User: The target is a histidine phosphatase family protein from Flavobacteriales: MKKLILFRHGKSRWDEGLSDQFRSINDKGIERTHLSAKKLADILDFEPKHVFSSVATRAKETAEITKKIVFPDTTIQFEKELYTFSHLVLKNWIKSADNALDHLIIFGHNPAFTDIAYDLGSEFILNIPTSGVVWIEFDTDDWSEIIKGTTKHVILPKEL

The starting minibinder is: MFREAAGGFDGLTAEEAMRRLSDEAEDPRYSVAIRVVFHLYEEGKLSEEEALARLRELREEFR

Here is the predicted structure of the unmutated complex.
């Protein structure tokens, strides 16, 4: 069994004069991330040990907020390859993961996340909003062999 | 350089513009439309300038 959790970064600012990689999350992003993280903590049924984030500031900030609630003892691994908007790049990264890892919790970006949820999940999700979370499970022991999983949970922060 | 030819969104590349609009969009229909432009651009069916033009139209439509 392999578990994939996609956590889209929080809503971000546009008014800082910073390049895209360095834009920070705004107050709504902070609030909605707390809501999604609390819900994720309530539904988790395993110890979250394998957490990865895009290097983008908004993803890093989202992951650090979520860490305090969901995985306070787990180190976040920051990955340049997760700063991607391409579902093909993201899918290749996921399929290349070490098979000793039985789960991946990933903080990242649309459209890659919505496209991955469509490609690999069992639920139709029109769009993963900022701070939205999608949890997909695969009946395999090999990340390179994932094709189609079961969407177990969808967290939409505006519905909380 | 393609960035200079693209000119729209104050010198952003098509990818940069799509990132900004995707994060800005609250309406799911707008989010989907942006995603379609990204797929067409990624597949080589739109040039960078064409993608930027389509994104400008979408931003105006969903203003």
């Amino acid at each position: 069994m392999k578990k994939l959790i996609l956590f889209r970064h929080g809503k971000s600012r546009w008014d800082e004069g910073l390049s895209d990689q360095f834009r920070s999350i705004n107050d709504k992003g902070i609030e909605r991330t707390h809501l999604s993280a609390k819900k994720l903590a309530d539904i988790l049924d395993f110890e979250p040990k394998h957490v990865f984030s895009s290097v983008a500031t908004r993803a890093k900030e989202t992951a650090e907020i979520t860490k305090k609630i969901v995985f306070p003892d787990t180190t976040i691994q920051f990955e340049k390859e997760l700063y991607t908007f391409s579902h093909l790049v993201l899918k290749n990264w996921i399929k290349s993961a070490d098979n000793a890892l039985d789960h991946l919790i990933i903080f990242g970006h649309n459209p890659a996340f919505t496209d991955i949820a469509y490609d690999l999940g069992s639920e139709f999700i029109l769009n993963i909003p900022t701070s939205g979370v999608v949890w997909i499970e695969f009946d395999t022991d090999d990340w390179s062999e994932i094709i189609k999983g079961t969407t177990k949970h969808v967290i939409l922060p505006k519905e909380l | 350089m393609f960035r200079e030819a693209a000119g729209g969104f104050d010198g952003l590349t098509a990818e940069e513009a799509m990132r900004r609009l995707s994060d800005e969009a609250e309406d799911p229909r707008y989010s989907v439309a942006i995603r379609v432009v990204f797929h067409l651009y990624e597949e080589g069916k739109l040039s960078e300038e064409e993608a930027l033009a389509r994104l400008r139209e979408l931003r105006e439509e969903f203003r």

Advisor: All structures and binding effects discussed here are computed predictions, not experimental findings.

User: R19 sits in the binder's first helix, with no reliable contacts because the starting design's placement is uncertain. Does R19->G hurt binding?

Advisor: No, it is predicted to help greatly, and this variant becomes the current lead. The binder now takes a defined position, with G19 grazing target F85. Removing the long side chain probably lets the helix approach the target.

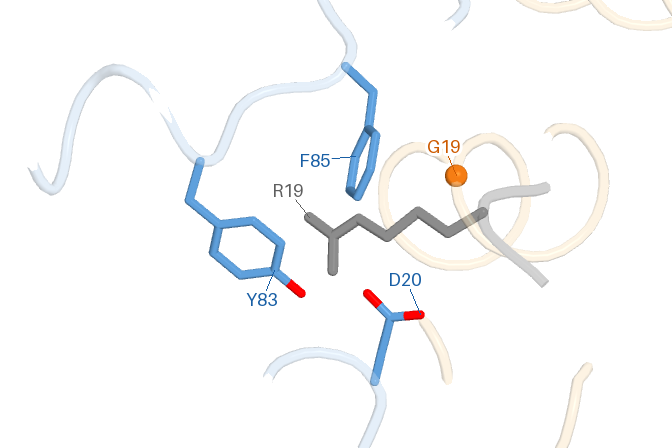
R19->G near target D20, Y83 and F85, with the old side chain gray, the new one orange and target residues blue. Here and below, any dashes link polar atoms that lie close in one sampled model; a bond that most other predictions lack is treated as absent in the text.

User: Binder E15, a turn earlier, only brushes target F85. Tell me what E15->L does to affinity.

Advisor: It lowers predicted affinity, so E15 stays. Leucine makes the same faint contact, leaving the loss unexplained.

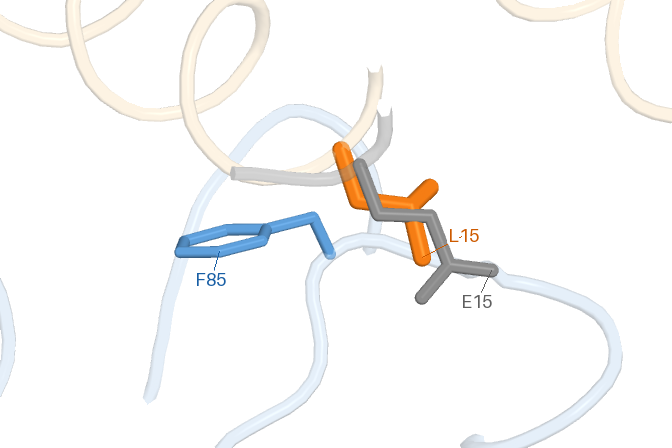
E15->L beside target F85.

User: In the binder's second helix, R35 rests on target P111 and T114, forms a salt bridge with D115 and hydrogen-bonds to the L126 backbone. Give me a call on R35->I: keep, cut, or indifferent?

Advisor: Cut; modelled binding worsens. Isoleucine still meets target P111 and T114 but makes neither polar interaction, suggesting that arginine's charged tip matters here.

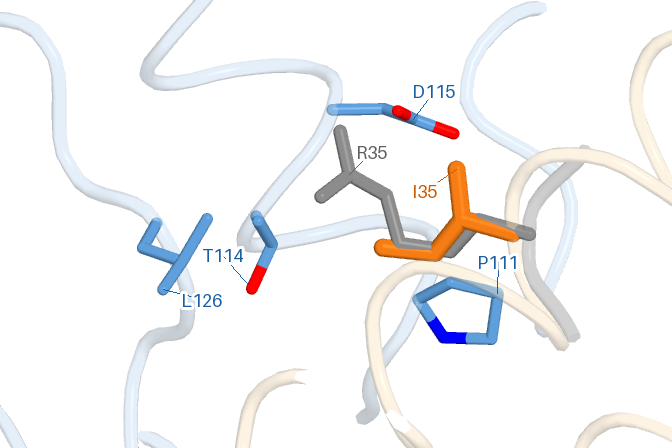
R35->I with target P111, T114, D115 and L126.

User: Binder H39, on that same helix, lies against target D115 and hydrogen-bonds to it. Identify the impact of H39->R on binding strength.

Advisor: Predicted strength increases, and R39 joins the current lead. It contacts target H87 and forms salt bridges with D115 and D119, so a long, positive side chain seems to suit this acidic patch. Nearby, binder R35 gains packing against target D115, while binder E42 gains contact with target S86 and a hydrogen bond to H87.

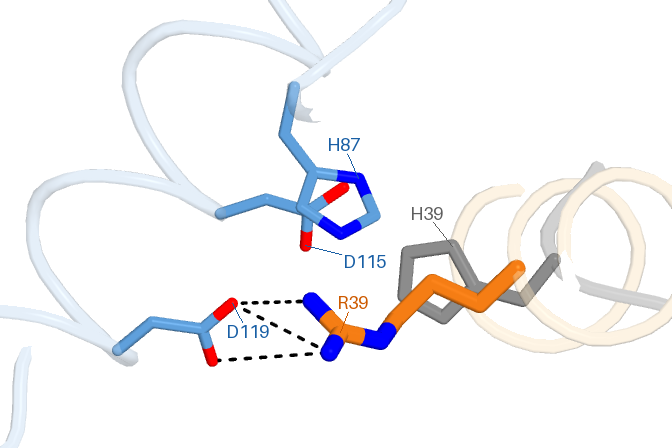
H39->R with target H87, D115 and D119.

User: Were the binder to carry R39->K, replacing the arginine that bridges those aspartates, how would it fare against the current lead?

Advisor: Likely worse, so R39 stays. Lysine keeps the charge but finds no stable contact with the target. The site probably needs arginine's reach and broad hydrogen-bonding group.

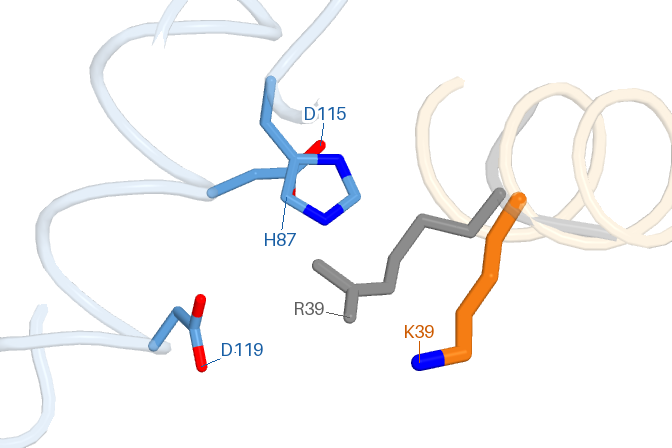
R39->K with target H87, D115 and D119.

User: Binder G19 just grazes target F85. Does G19->E hurt binding?

Advisor: Yes, predicted binding suffers badly, and G19 stays. The binder can no longer be placed reliably. Both arginine and glutamate have this problem, which points to size more than charge.

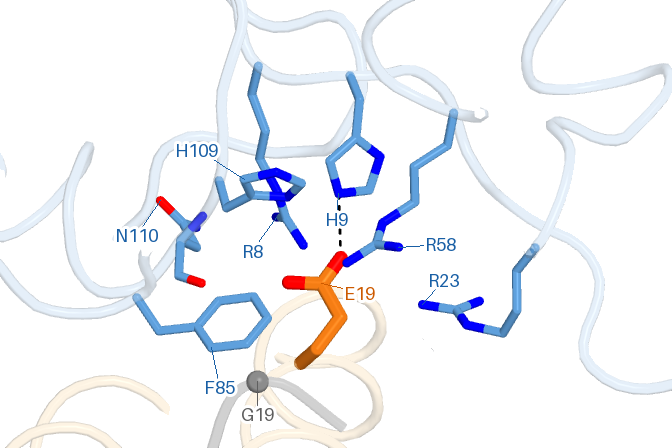
G19->E with target R8, H9, R23, R58, F85, H109 and N110.

User: In the current lead, binder E15 now leans on target F85 and hydrogen-bonds to its backbone and to T84. What does E15->L do to affinity in this setting?

Advisor: It sharply lowers predicted affinity and is dropped. Leucine only skims target F85 and S86, and binder R35 loses its packing against target P111. The mutation probably costs more this time because there are hydrogen bonds to lose.

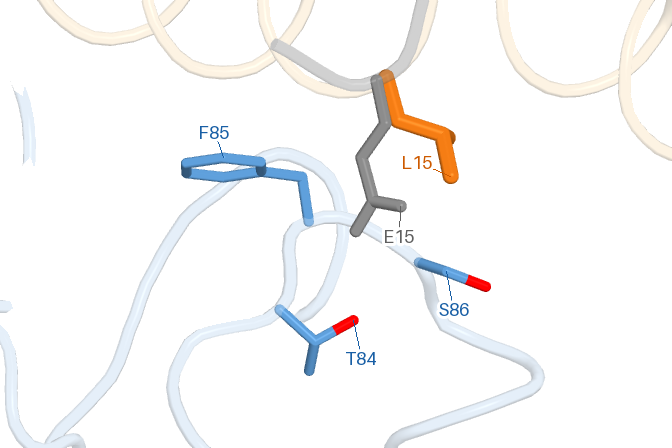
E15->L with target T84, F85 and S86.

User: M18, in the binder's first helix, sits against target P111. Keep, cut, or indifferent on M18->V?

Advisor: Keep; computed binding improves greatly, making this the current lead. Valine touches the same proline, so the contacts don't explain the gain. A compact, less flexible side chain may simply fit better.

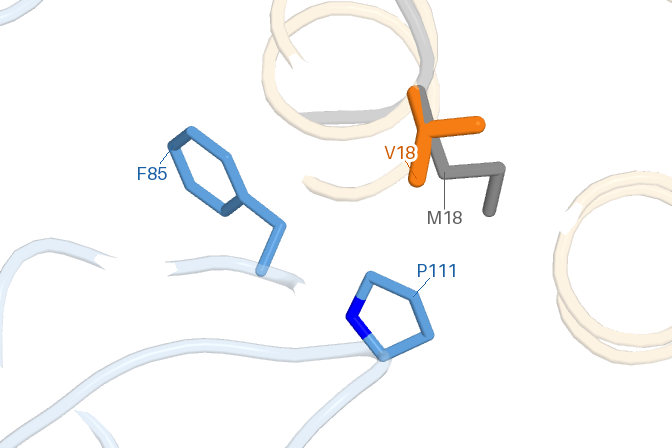
M18->V with target F85 and P111.

User: D23, also in the binder's first helix, forms salt bridges with target R8, R23 and R58, hydrogen-bonds to H9 and touches W14, close to the like-charged D20. Identify the impact of D23->H.

Advisor: Predicted binding strength falls steeply, so D23 stays. Histidine contacts target S12 and hydrogen-bonds to its backbone and to R23, but the salt bridges vanish. Binder R35 also loses packing against target D115. The target's arginine cluster appears to need a negative partner.

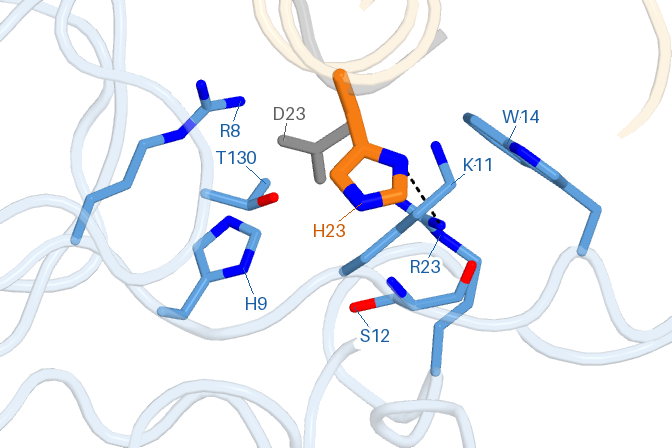
D23->H with target R8, H9, K11, S12, W14, R23 and T130.

User: With D23->S replacing that salt-bridged aspartate, how would the binder compare with the current lead?

Advisor: Likely far worse, so serine is dropped. It touches target W14 and hydrogen-bonds to R23, and binder F38 gains contact with target F85. These apparently cannot make up for the missing charge.

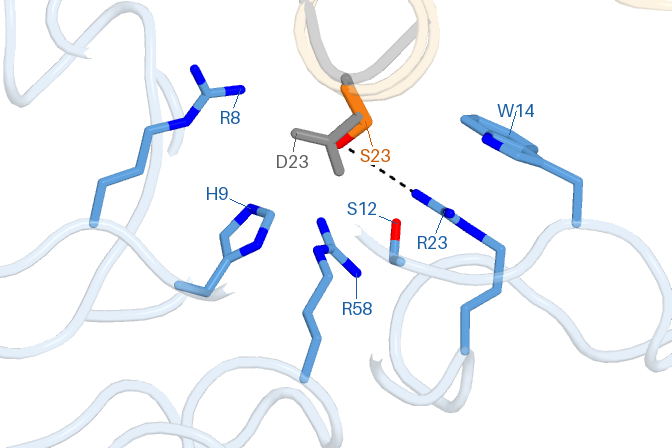
D23->S with target R8, H9, S12, W14, R23 and R58.

User: Back at binder G19, with its faint contact to target F85, does G19->A hurt binding?

Advisor: Yes, it is predicted to hurt, and glycine remains. Alanine rests more fully on target F85, but binder E15 loses its hydrogen bond to target T84. Even a methyl group may nudge the helix out of place.

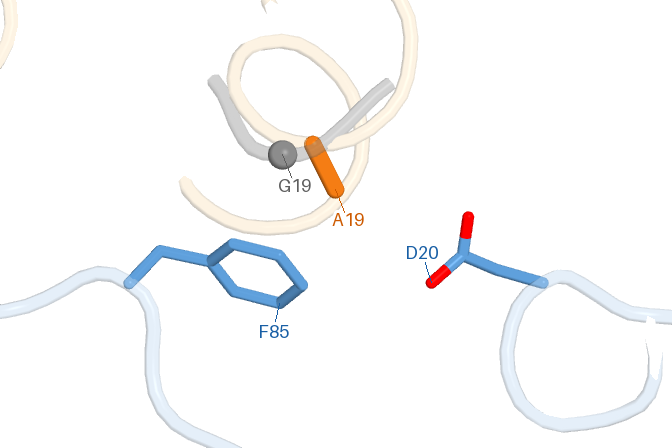
G19->A with target D20 and F85.

User: Tell me what G19->D does to affinity, at that same spot by target F85.

Advisor: It greatly lowers expected affinity and is discarded. No dependable bound arrangement emerges, again suggesting too little room for a side chain.

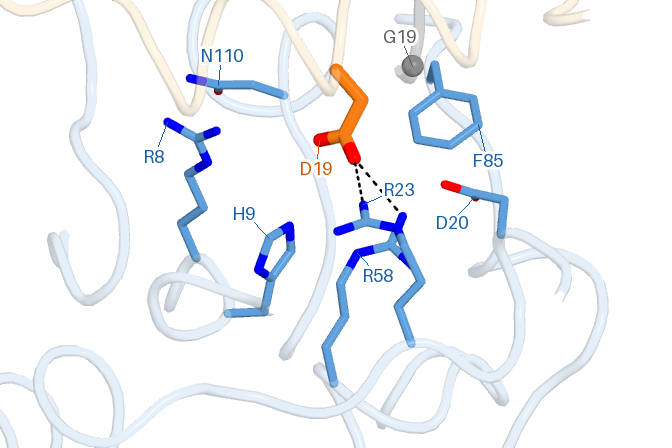
G19->D with target R8, H9, D20, R23, R58, F85 and N110.

User: The next binder residue, R20, lies against target W14. What is your call on R20->K?

Advisor: Indifferent; predicted binding is about flat, and the current lead keeps R20. Lysine also lies against target W14, so either long, positive side chain seems adequate beside that ring.

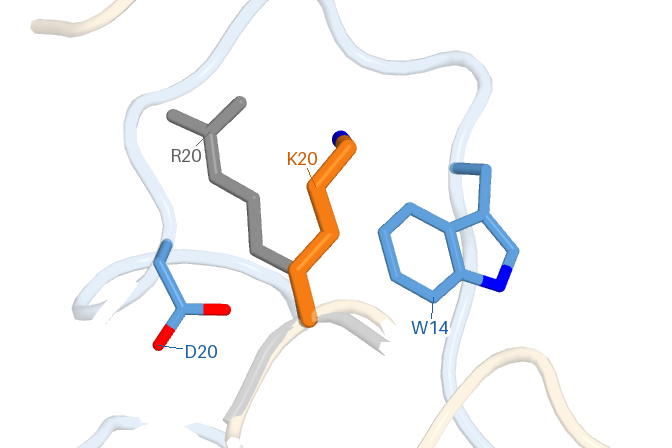
R20->K with target W14 and D20.

User: Binder D23 pairs with the target's arginine cluster. How does D23->M affect binding strength?

Advisor: Modelled strength drops sharply, so the mutation is left out. Methionine contacts target H9 and R58 without any salt bridge. Nonpolar packing seems a poor substitute in such a charged pocket.

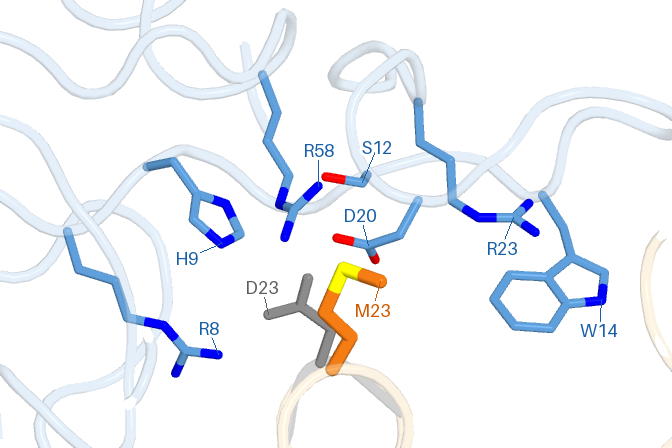
D23->M with target R8, H9, S12, W14, D20, R23 and R58.

User: And how would the binder fare with D23->Q, putting an amide among those arginines?

Advisor: Likely far worse than the current lead, which keeps D23. Glutamine touches target H9 and W14 and hydrogen-bonds to S12, D20, R23 and R58, while binder R39 loses packing against target D115. Even extensive hydrogen bonding apparently cannot replace the negative charge.

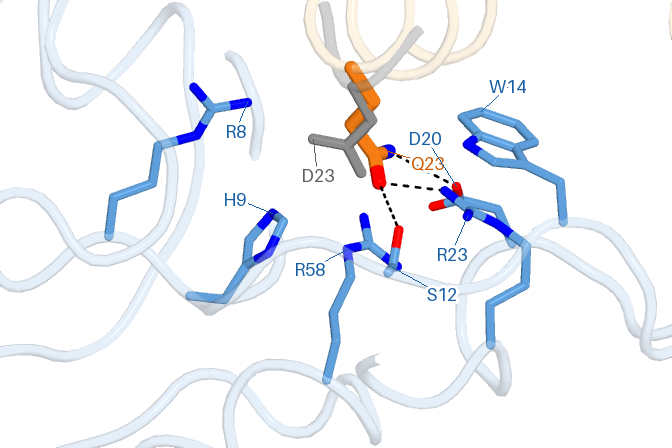
D23->Q with target R8, H9, S12, W14, D20, R23 and R58.

User: E42, in the binder's second helix, hydrogen-bonds to target S86 and H87 and rests against S86 and L88. Does E42->Q hurt binding?

Advisor: No, predicted binding is essentially unchanged, and E42 stays. Glutamine retains the bond to target S86 and the contact with L88, though it loses the H87 bond, and binder R35 and R39 lose packing against target D115. Charge seems dispensable at this position.

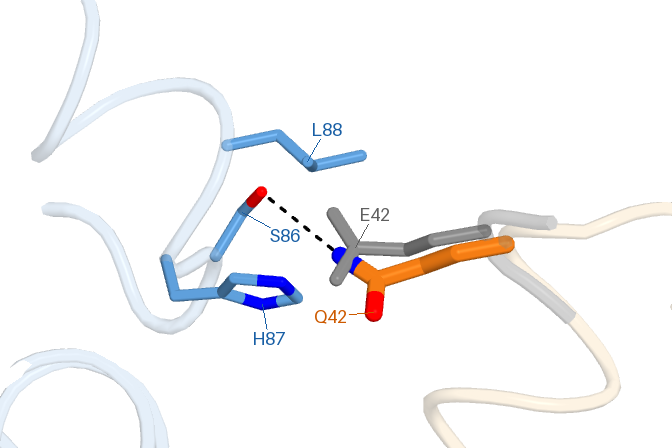
E42->Q with target S86, H87 and L88.

User: Which design comes out best overall?

Advisor: The one carrying M18->V, R19->G and H39->R, which has a confidently modelled interface and is predicted to bind far better than the start: MFREAAGGFDGLTAEEAVGRLSDEAEDPRYSVAIRVVFRLYEEGKLSEEEALARLRELREEFR

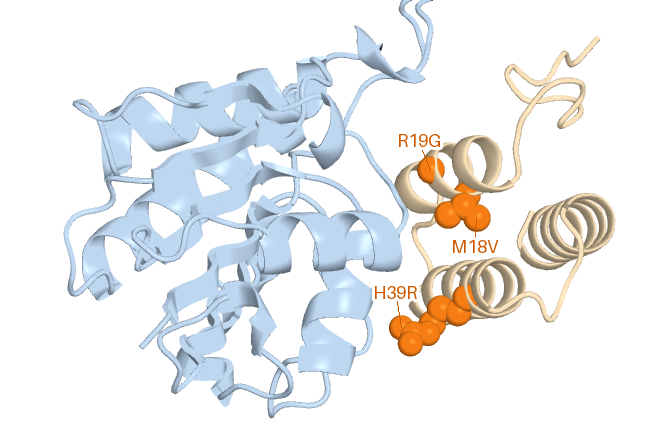
The final complex, with the target pale blue, the binder pale orange and side chains that differ from the start as orange spheres.

User: What does this target want from a binder?

Advisor: On the binder's first helix, the predictions favor aspartate at 23 facing target R8, R23 and R58, glycine at 19 beside target F85, valine over methionine at 18 against target P111, and glutamate at 15 hydrogen-bonding to the target's T84 to S86 loop. On the second helix, they favor arginines at 35 and 39, both pairing with target D115 and the latter also with D119. Binder position 20 tolerates lysine, and 42 tolerates glutamine.

They disfavor adding a side chain at 19, neutralizing 23, trading the polar contacts at 15 or 35 for hydrophobic ones, and treating lysine as a stand-in for arginine at 39.